A binder for this site must cover an oily, largely aromatic surface while also satisfying the exposed backbone of a β-strand and accommodating the acidic side chains of a neighboring helix. The site belongs to a HicB family antitoxin from Cyanophyceae, and the binder is a nanobody. All structures and outcomes here are computational predictions, and none comes from an assay.

Target sequence: MTNTISHRGYVGQVTIDVEDNCLYAQLINAPKVHFTCEGQTVSELVKSFSSWIDDYIAGFSEAGLDVVQPQVLAAA

Starting nanobody: EVQLVESGGGQVETGGSLRLSCQASGSISSFNFVAWFRQRPGKEREFVATIPTRGTSTTYGSSVKGRFTISRDNAKSTVYLQMNSLKPEDTAVYYCYAWRPGYLSWGQGTQVTVSS

Residues are numbered sequentially along each chain, without an antibody numbering scheme. In the starting model, the nanobody's CDR2 and the framework after it pair with the target's strand, while CDR1, CDR3 and several framework aromatics cover the helix and the loop beyond. Each variant is built on, and compared with, the best design so far.

What happens with Phe33→Leu in the nanobody's CDR1? The substitution is expected to hurt. Phenylalanine lies against Asp55, Gly59 and Phe60 of the target's helix, whereas leucine reaches only Phe60, and the binder's Leu104 also loses target Ala63. A glycine leaves a flat opening on a helix, which a broad ring probably covers better than a branched chain. Phe33 stays.

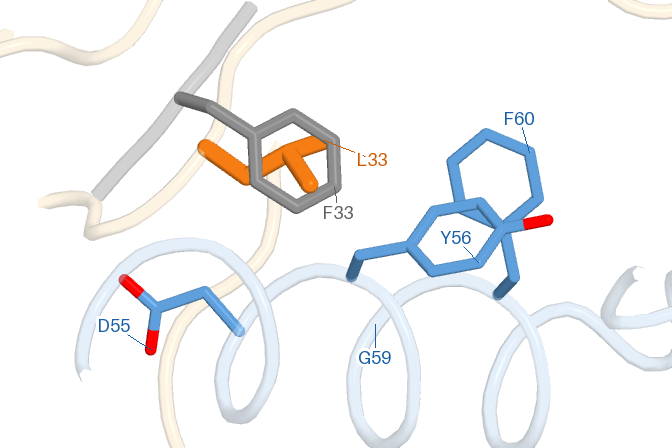
Phe33→Leu beside target Asp55, Tyr56, Gly59 and Phe60, with the old side chain in gray, the new one in orange and the target's residues in blue. These views use one predicted model apiece and draw its polar contacts as dashes; the discussion ignores those that don't recur across predictions.

How does Ser57→Thr/Thr58→His fare in CDR2? It is expected to make little difference, and is not kept. Threonine retains serine's contacts with target Phe35 and Cys37 and adds Trp52. That tryptophan also gains the binder's Phe33 and Thr50 as neighbors but loses Thr59. Position 58 bonds to target Thr36 backbone to backbone, which histidine can do as well as threonine.

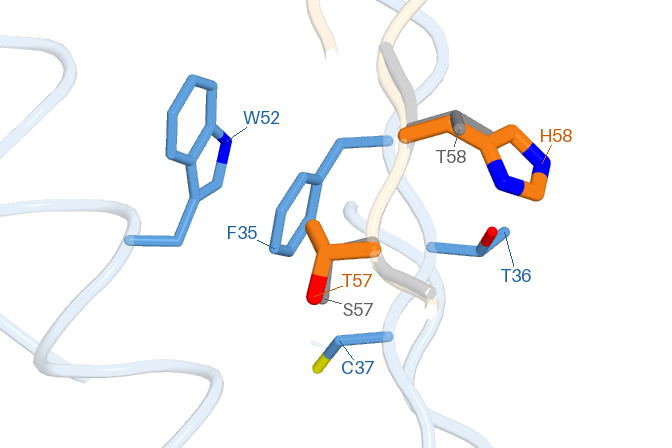
Ser57→Thr/Thr58→His with target Phe35, Thr36, Cys37 and Trp52.

What does Phe33→Asp do in CDR1? It is expected to hurt badly, and is dropped. The variant cannot be placed reliably on the target, so its contacts are unknown. Plausibly, removing the ring uncovers target Gly59 and Phe60 while the new carboxylate repels target Asp55.

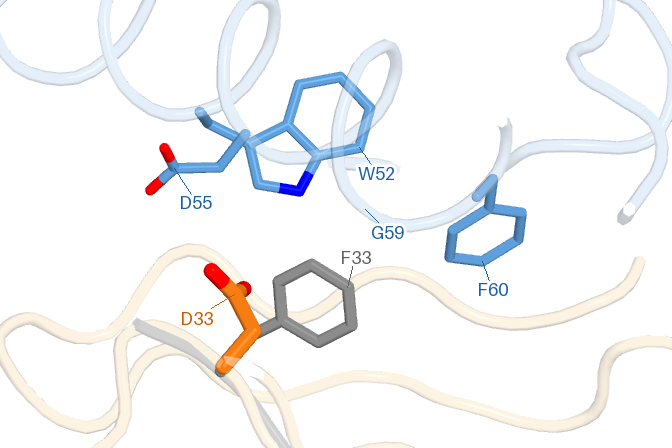
Phe33→Asp, laid onto the earlier design's pose, near target Trp52, Asp55, Gly59 and Phe60.

What if all three CDRs change together, with Phe33→Tyr/Thr56→Asp/Tyr97→Thr? This too is expected to hurt greatly, and no trustworthy binding geometry emerges. Before the change, the binder's Phe33 covers the helix, Thr56 grazes target Thr36 and Glu38, and Tyr97 hydrogen-bonds to the backbone of target Gly59 while leaning on Ala63. Lost reach at 97, an acid near Glu38 or an extra hydroxyl at 33 could each be responsible. The starting design stands.

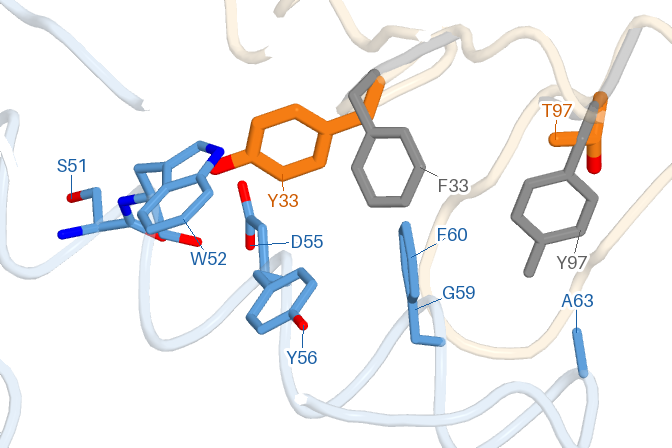
Phe33→Tyr and Tyr97→Thr, laid onto the earlier design's pose, along target residues including Trp52, Asp55, Gly59, Phe60 and Ala63.

What comes of Thr59→Met in CDR2? It is expected to help a great deal. Threonine touches target Phe35 and Trp52 and hydrogen-bonds to the latter. Methionine gives up the bond but keeps both neighbors and extends to target Val33 and Tyr56. Around it, the binder's Phe47 gains target Val33, Phe33 gains Trp52, and Thr50 trades Phe60 for Trp52. A long, flexible, nonpolar chain seems to fill the space between strand and helix, which is apparently worth more than the hydrogen bond. This becomes the best design so far.

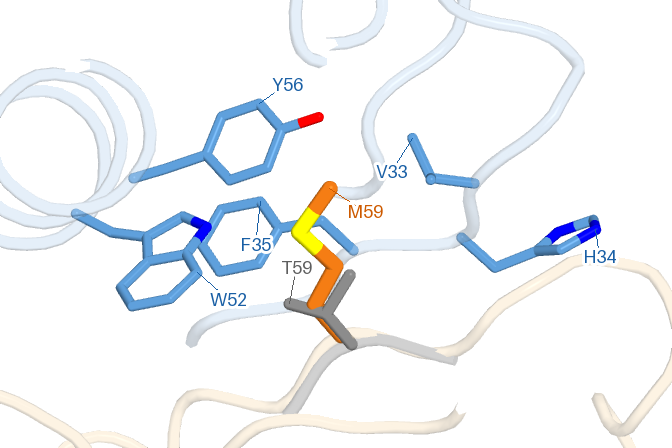
Thr59→Met among target Val33, His34, Phe35, Trp52 and Tyr56.

Does Gly102→Asn in CDR3 change anything? Essentially no change is expected. Glycine only brushes target Glu62, while the asparagine residue makes a backbone hydrogen bond to it. Elsewhere, the binder's Pro52 loses touch with target Trp52. The new bond may do little more than replace one to water, and the variant is set aside.

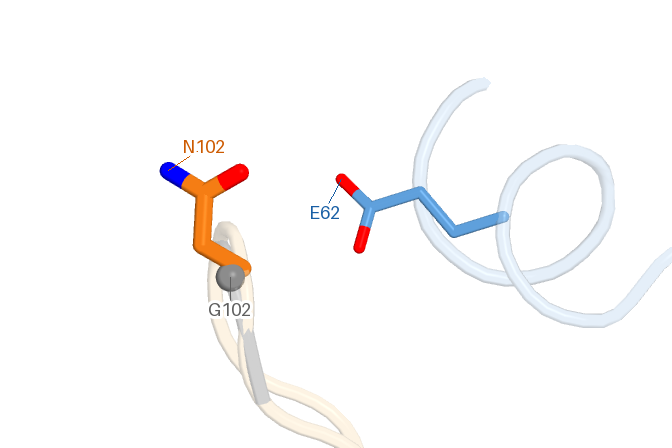
Gly102→Asn next to target Glu62.

And how does Phe33→Tyr/Tyr97→Asp/Tyr103→Phe compare? The combination is expected to hurt severely, and is discarded. Tyr33 keeps the phenylalanine's contacts, and position 103 stays at the fringe of target Glu62. Asp97, however, loses the tyrosine's bond to target Gly59 and its contacts with Ala63 and Leu65. The binder's Leu104 and Trp106 also let go of target Glu62 and Leu65, respectively, although Gly102 gains a backbone bond to Glu62. Position 97 is the likeliest cause, but no variant isolates it.

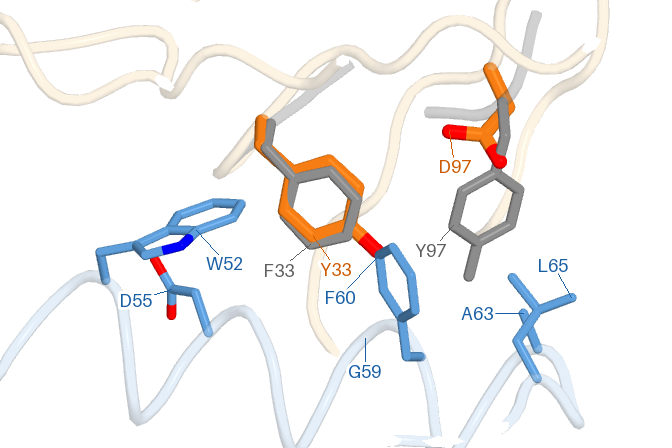
Phe33→Tyr and Tyr97→Asp with target Trp52, Asp55, Gly59, Phe60, Ala63 and Leu65.

What about Ser57→Ala/Gly102→Asn, in CDR2 and CDR3? The pair is expected to help, and both substitutions are carried forward. Alanine sits against target Phe35 and Cys37 as serine does, Asn102 makes its backbone bond to target Glu62, and the binder's Thr56 gains a hydrogen bond to the backbone of target Glu38. Since Asn102 alone is neutral, the gain probably comes from alanine suiting its nonpolar neighbors, or from the two acting together.

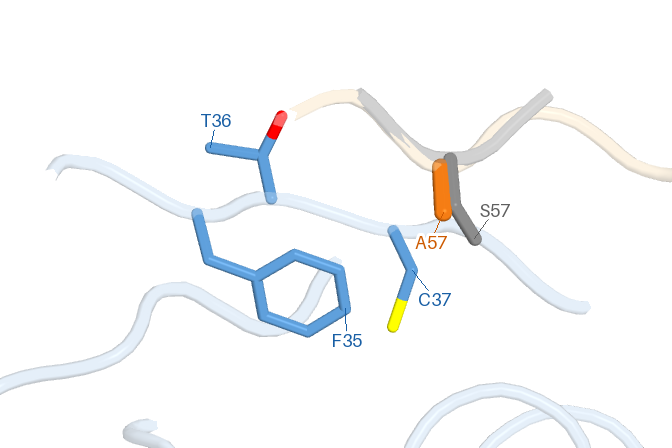
Ser57→Ala beside target Phe35, Thr36 and Cys37.

How does CDR3 respond to Arg100→Pro? The proline is expected to hurt, so arginine stays. Arginine has only a glancing contact with target Glu62, and proline has no lasting contact at all. The larger losses are nearby: the binder's Tyr97 parts from target Leu65, and Leu104 from target Glu62 and Ala63. Proline restricts the backbone and lacks an amide hydrogen, so it may distort the loop that presents these side chains.

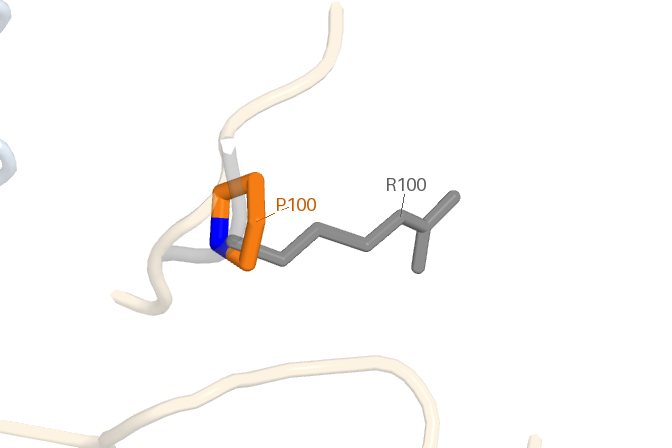
Arg100→Pro, with no target residue close enough to be drawn.

Where does Met59→Thr leave the present design? The reversal is expected to hurt a great deal. Threonine recovers its hydrogen bond to target Trp52 but loses Val33 and Tyr56, and the binder's Phe33, Phe47 and Thr50 return to their starting contacts. This supports the idea that nonpolar bulk matters more here than the polar bond. Met59 remains.

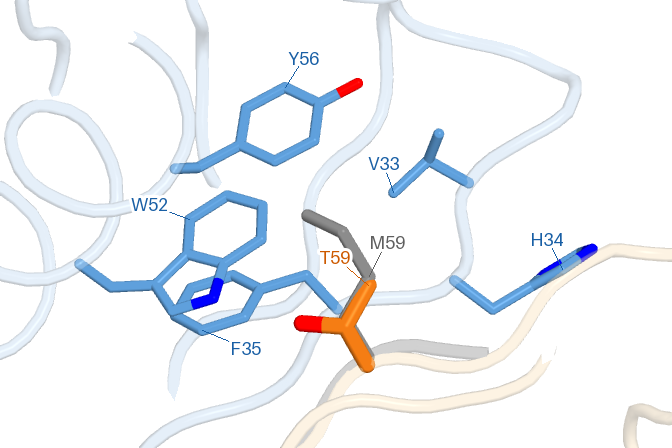
Met59→Thr among target Val33, His34, Phe35, Trp52 and Tyr56.

What follows from Asn32→Lys/Thr56→Ser/Thr58→Ile, across CDR1 and CDR2? It is expected neither to help nor to hurt, and is not adopted. Lys32 still touches target Asp55 but lacks asparagine's hydrogen bond. Ser56 preserves the interactions with target Glu38, and Ile58 the backbone pairing with Thr36. The binder's Ala57 gains target Trp52, while its Ser62 loses hydrogen bonds to target Pro31 and His34. These shifts may be minor, or may cancel.

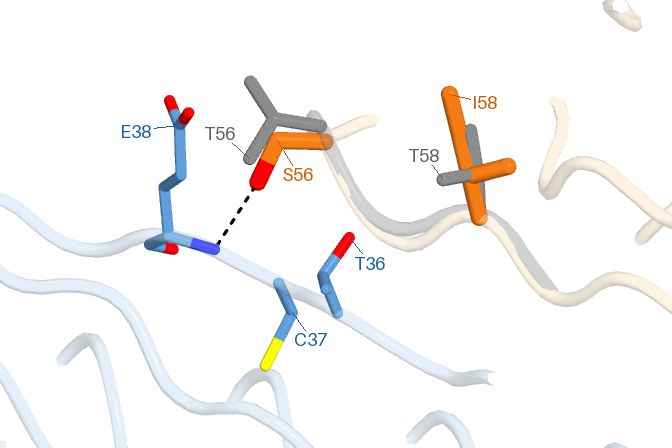
Thr56→Ser and Thr58→Ile along target Thr36, Cys37 and Glu38.

What is the effect of Phe33→Asn/Asn102→Lys? It is expected to hurt sharply, and neither substitution is kept. Asn33 scarcely reaches target Trp52 and Asp55 and abandons Gly59 and Phe60, while Lys102 loses the backbone bond to target Glu62. The binder's Trp99 rearranges its contacts on the helix, and Thr56 loses its bond to target Glu38. Given the results with leucine and aspartate at 33, the missing ring is the stronger suspect, though lysine may contribute.

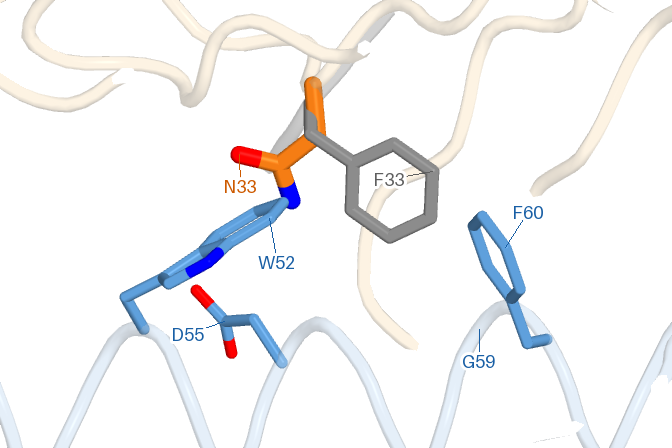
Phe33→Asn facing target Trp52, Asp55, Gly59 and Phe60.

What does Thr58→Ile do on its own? The expected effect is negligible, so threonine stays for this step. The backbone bond to target Thr36 persists, while the binder's Ala57 again gains target Trp52 and Ser62 loses its bonds to target Pro31 and His34. Position 58 appears to work through its main chain, which would explain its tolerance.

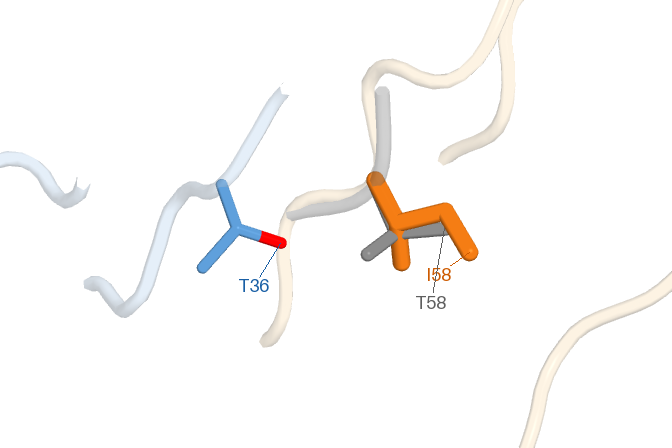
Thr58→Ile opposite target Thr36.

How does Trp99→Phe/Leu104→Glu play out in CDR3? These substitutions are expected to hurt greatly, and are left behind. Phenylalanine keeps target Ala58, Gly59 and Glu62 as neighbors but loses Asp55 and, lacking the indole NH, the hydrogen bond to Glu62. Glu104 hardly meets target Glu62 and Ala63, where leucine rests, and the binder's Tyr97 loses target Leu65. Both a smaller ring and an acid beside another acid could be costly, and this variant cannot separate them.

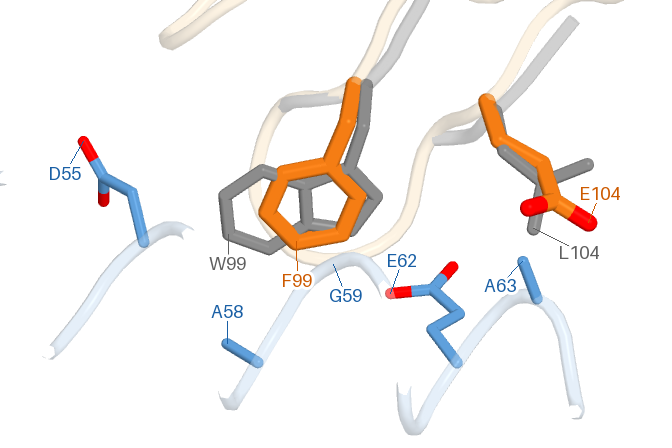
Trp99→Phe/Leu104→Glu with target Asp55, Ala58, Gly59, Glu62 and Ala63.

Does Asn32→Lys alone shift the balance? Predicted binding stays about level, and the best design so far is unchanged. Lysine remains against target Asp55 without the hydrogen bond that asparagine makes. Opposite charges might suggest a salt bridge, but none appears in the model.

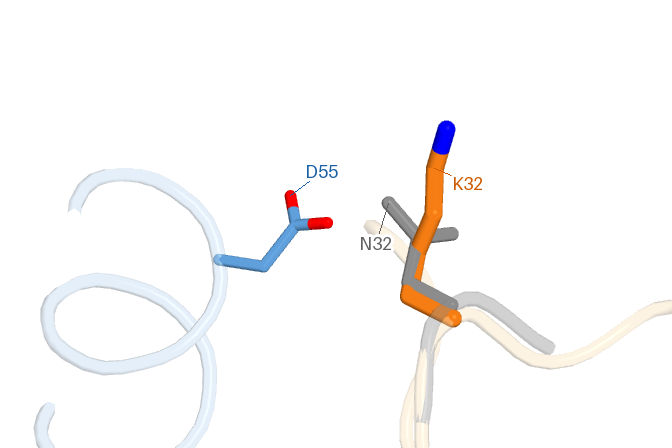
Asn32→Lys beside target Asp55.

What happens to CDR2 with Pro52→Gly/Met59→Thr? The pair is expected to hurt badly, and is rejected. Glycine loses the proline's contact with target Trp52. Threonine bonds to that tryptophan and this time keeps target Val33, but still falls short of Tyr56. The binder's Phe47 and Tyr97 lose target Val33 and Leu65, respectively, while Thr50 regains Phe60. Met59→Thr is very damaging by itself, so glycine's share is unclear.

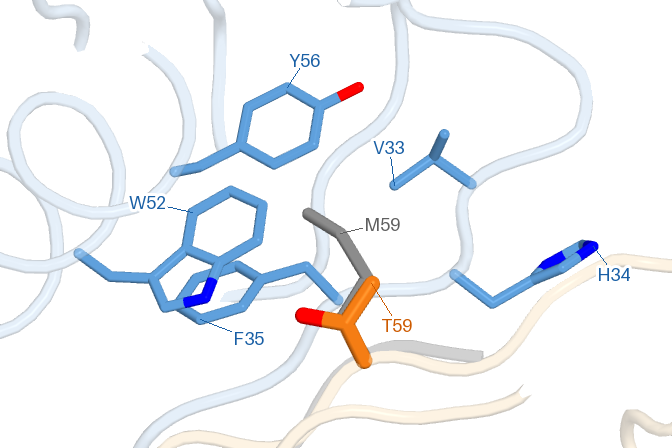
Met59→Thr with target Val33, His34, Phe35, Trp52 and Tyr56.

And what of Asn32→Lys/Pro52→Ala/Thr58→Ile? Together they are expected to help, and all three are kept. Lys32 touches target Asp55 without the former hydrogen bond, and Ile58 maintains the backbone pairing with target Thr36. Ala52 has only a faint contact with target Trp52, where proline rests directly, and the binder's Ala57 now reaches that ring. Lys32 and Ile58 are each neutral alone, which points to Ala52 or to the combination. The contacts do not explain the gain, since Ala57 also reaches Trp52 in neutral variants.

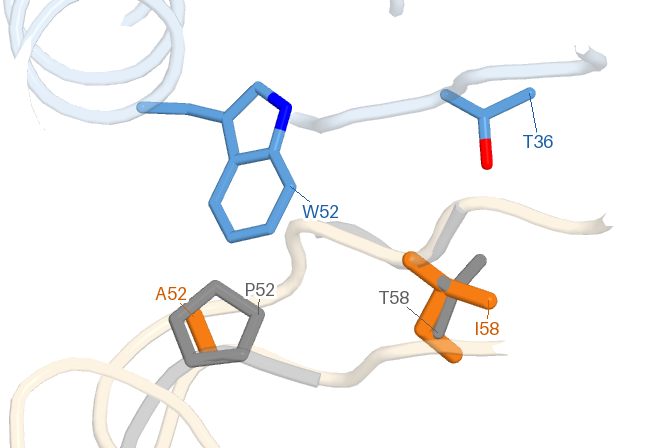
Thr58→Ile and Pro52→Ala near target Thr36 and Trp52.

That variant is the best overall. It carries Asn32→Lys/Pro52→Ala/Ser57→Ala/Thr58→Ile/Thr59→Met/Gly102→Asn, has a confidently modelled interface, and is predicted to bind far better than the starting nanobody.

Final sequence: EVQLVESGGGQVETGGSLRLSCQASGSISSFKFVAWFRQRPGKEREFVATIATRGTAIMYGSSVKGRFTISRDNAKSTVYLQMNSLKPEDTAVYYCYAWRPNYLSWGQGTQVTVSS

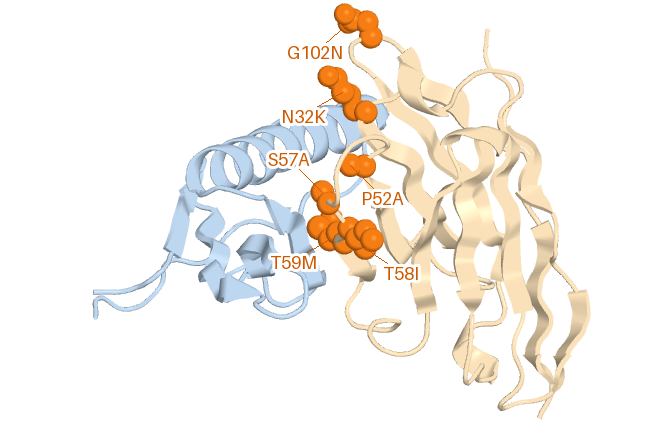
The whole final complex, with the target in pale blue, the binder in pale orange and the side chains that differ from the start as orange spheres.

What, then, does this target want from a binder? The predictions most clearly favor a long nonpolar side chain at binder position 59, where methionine reaches target Val33, Phe35, Trp52 and Tyr56, and a phenylalanine at 33 to cover the helix around target Gly59 and Phe60. They also favor keeping the binder's Tyr97, Trp99 and Leu104 along the end of the helix, although these are only ever changed in combinations. The framework's Phe37, Phe47 and Trp106 complete the modelled hydrophobic surface, and their importance is untested.

Along the target's strand, binder positions 58, 60 and 62 pair through their backbones, and 58 accepts quite different side chains. Position 32 takes either asparagine or lysine, and alanines at 52 and 57 are favored in the combinations tried. The predictions disfavor smaller or polar replacements at 33 and 59 and proline at 100, and they cast suspicion on acids at 97 and 104, near an already acidic helix. On the whole, they reward covering this site's nonpolar surface more consistently than adding a hydrogen bond.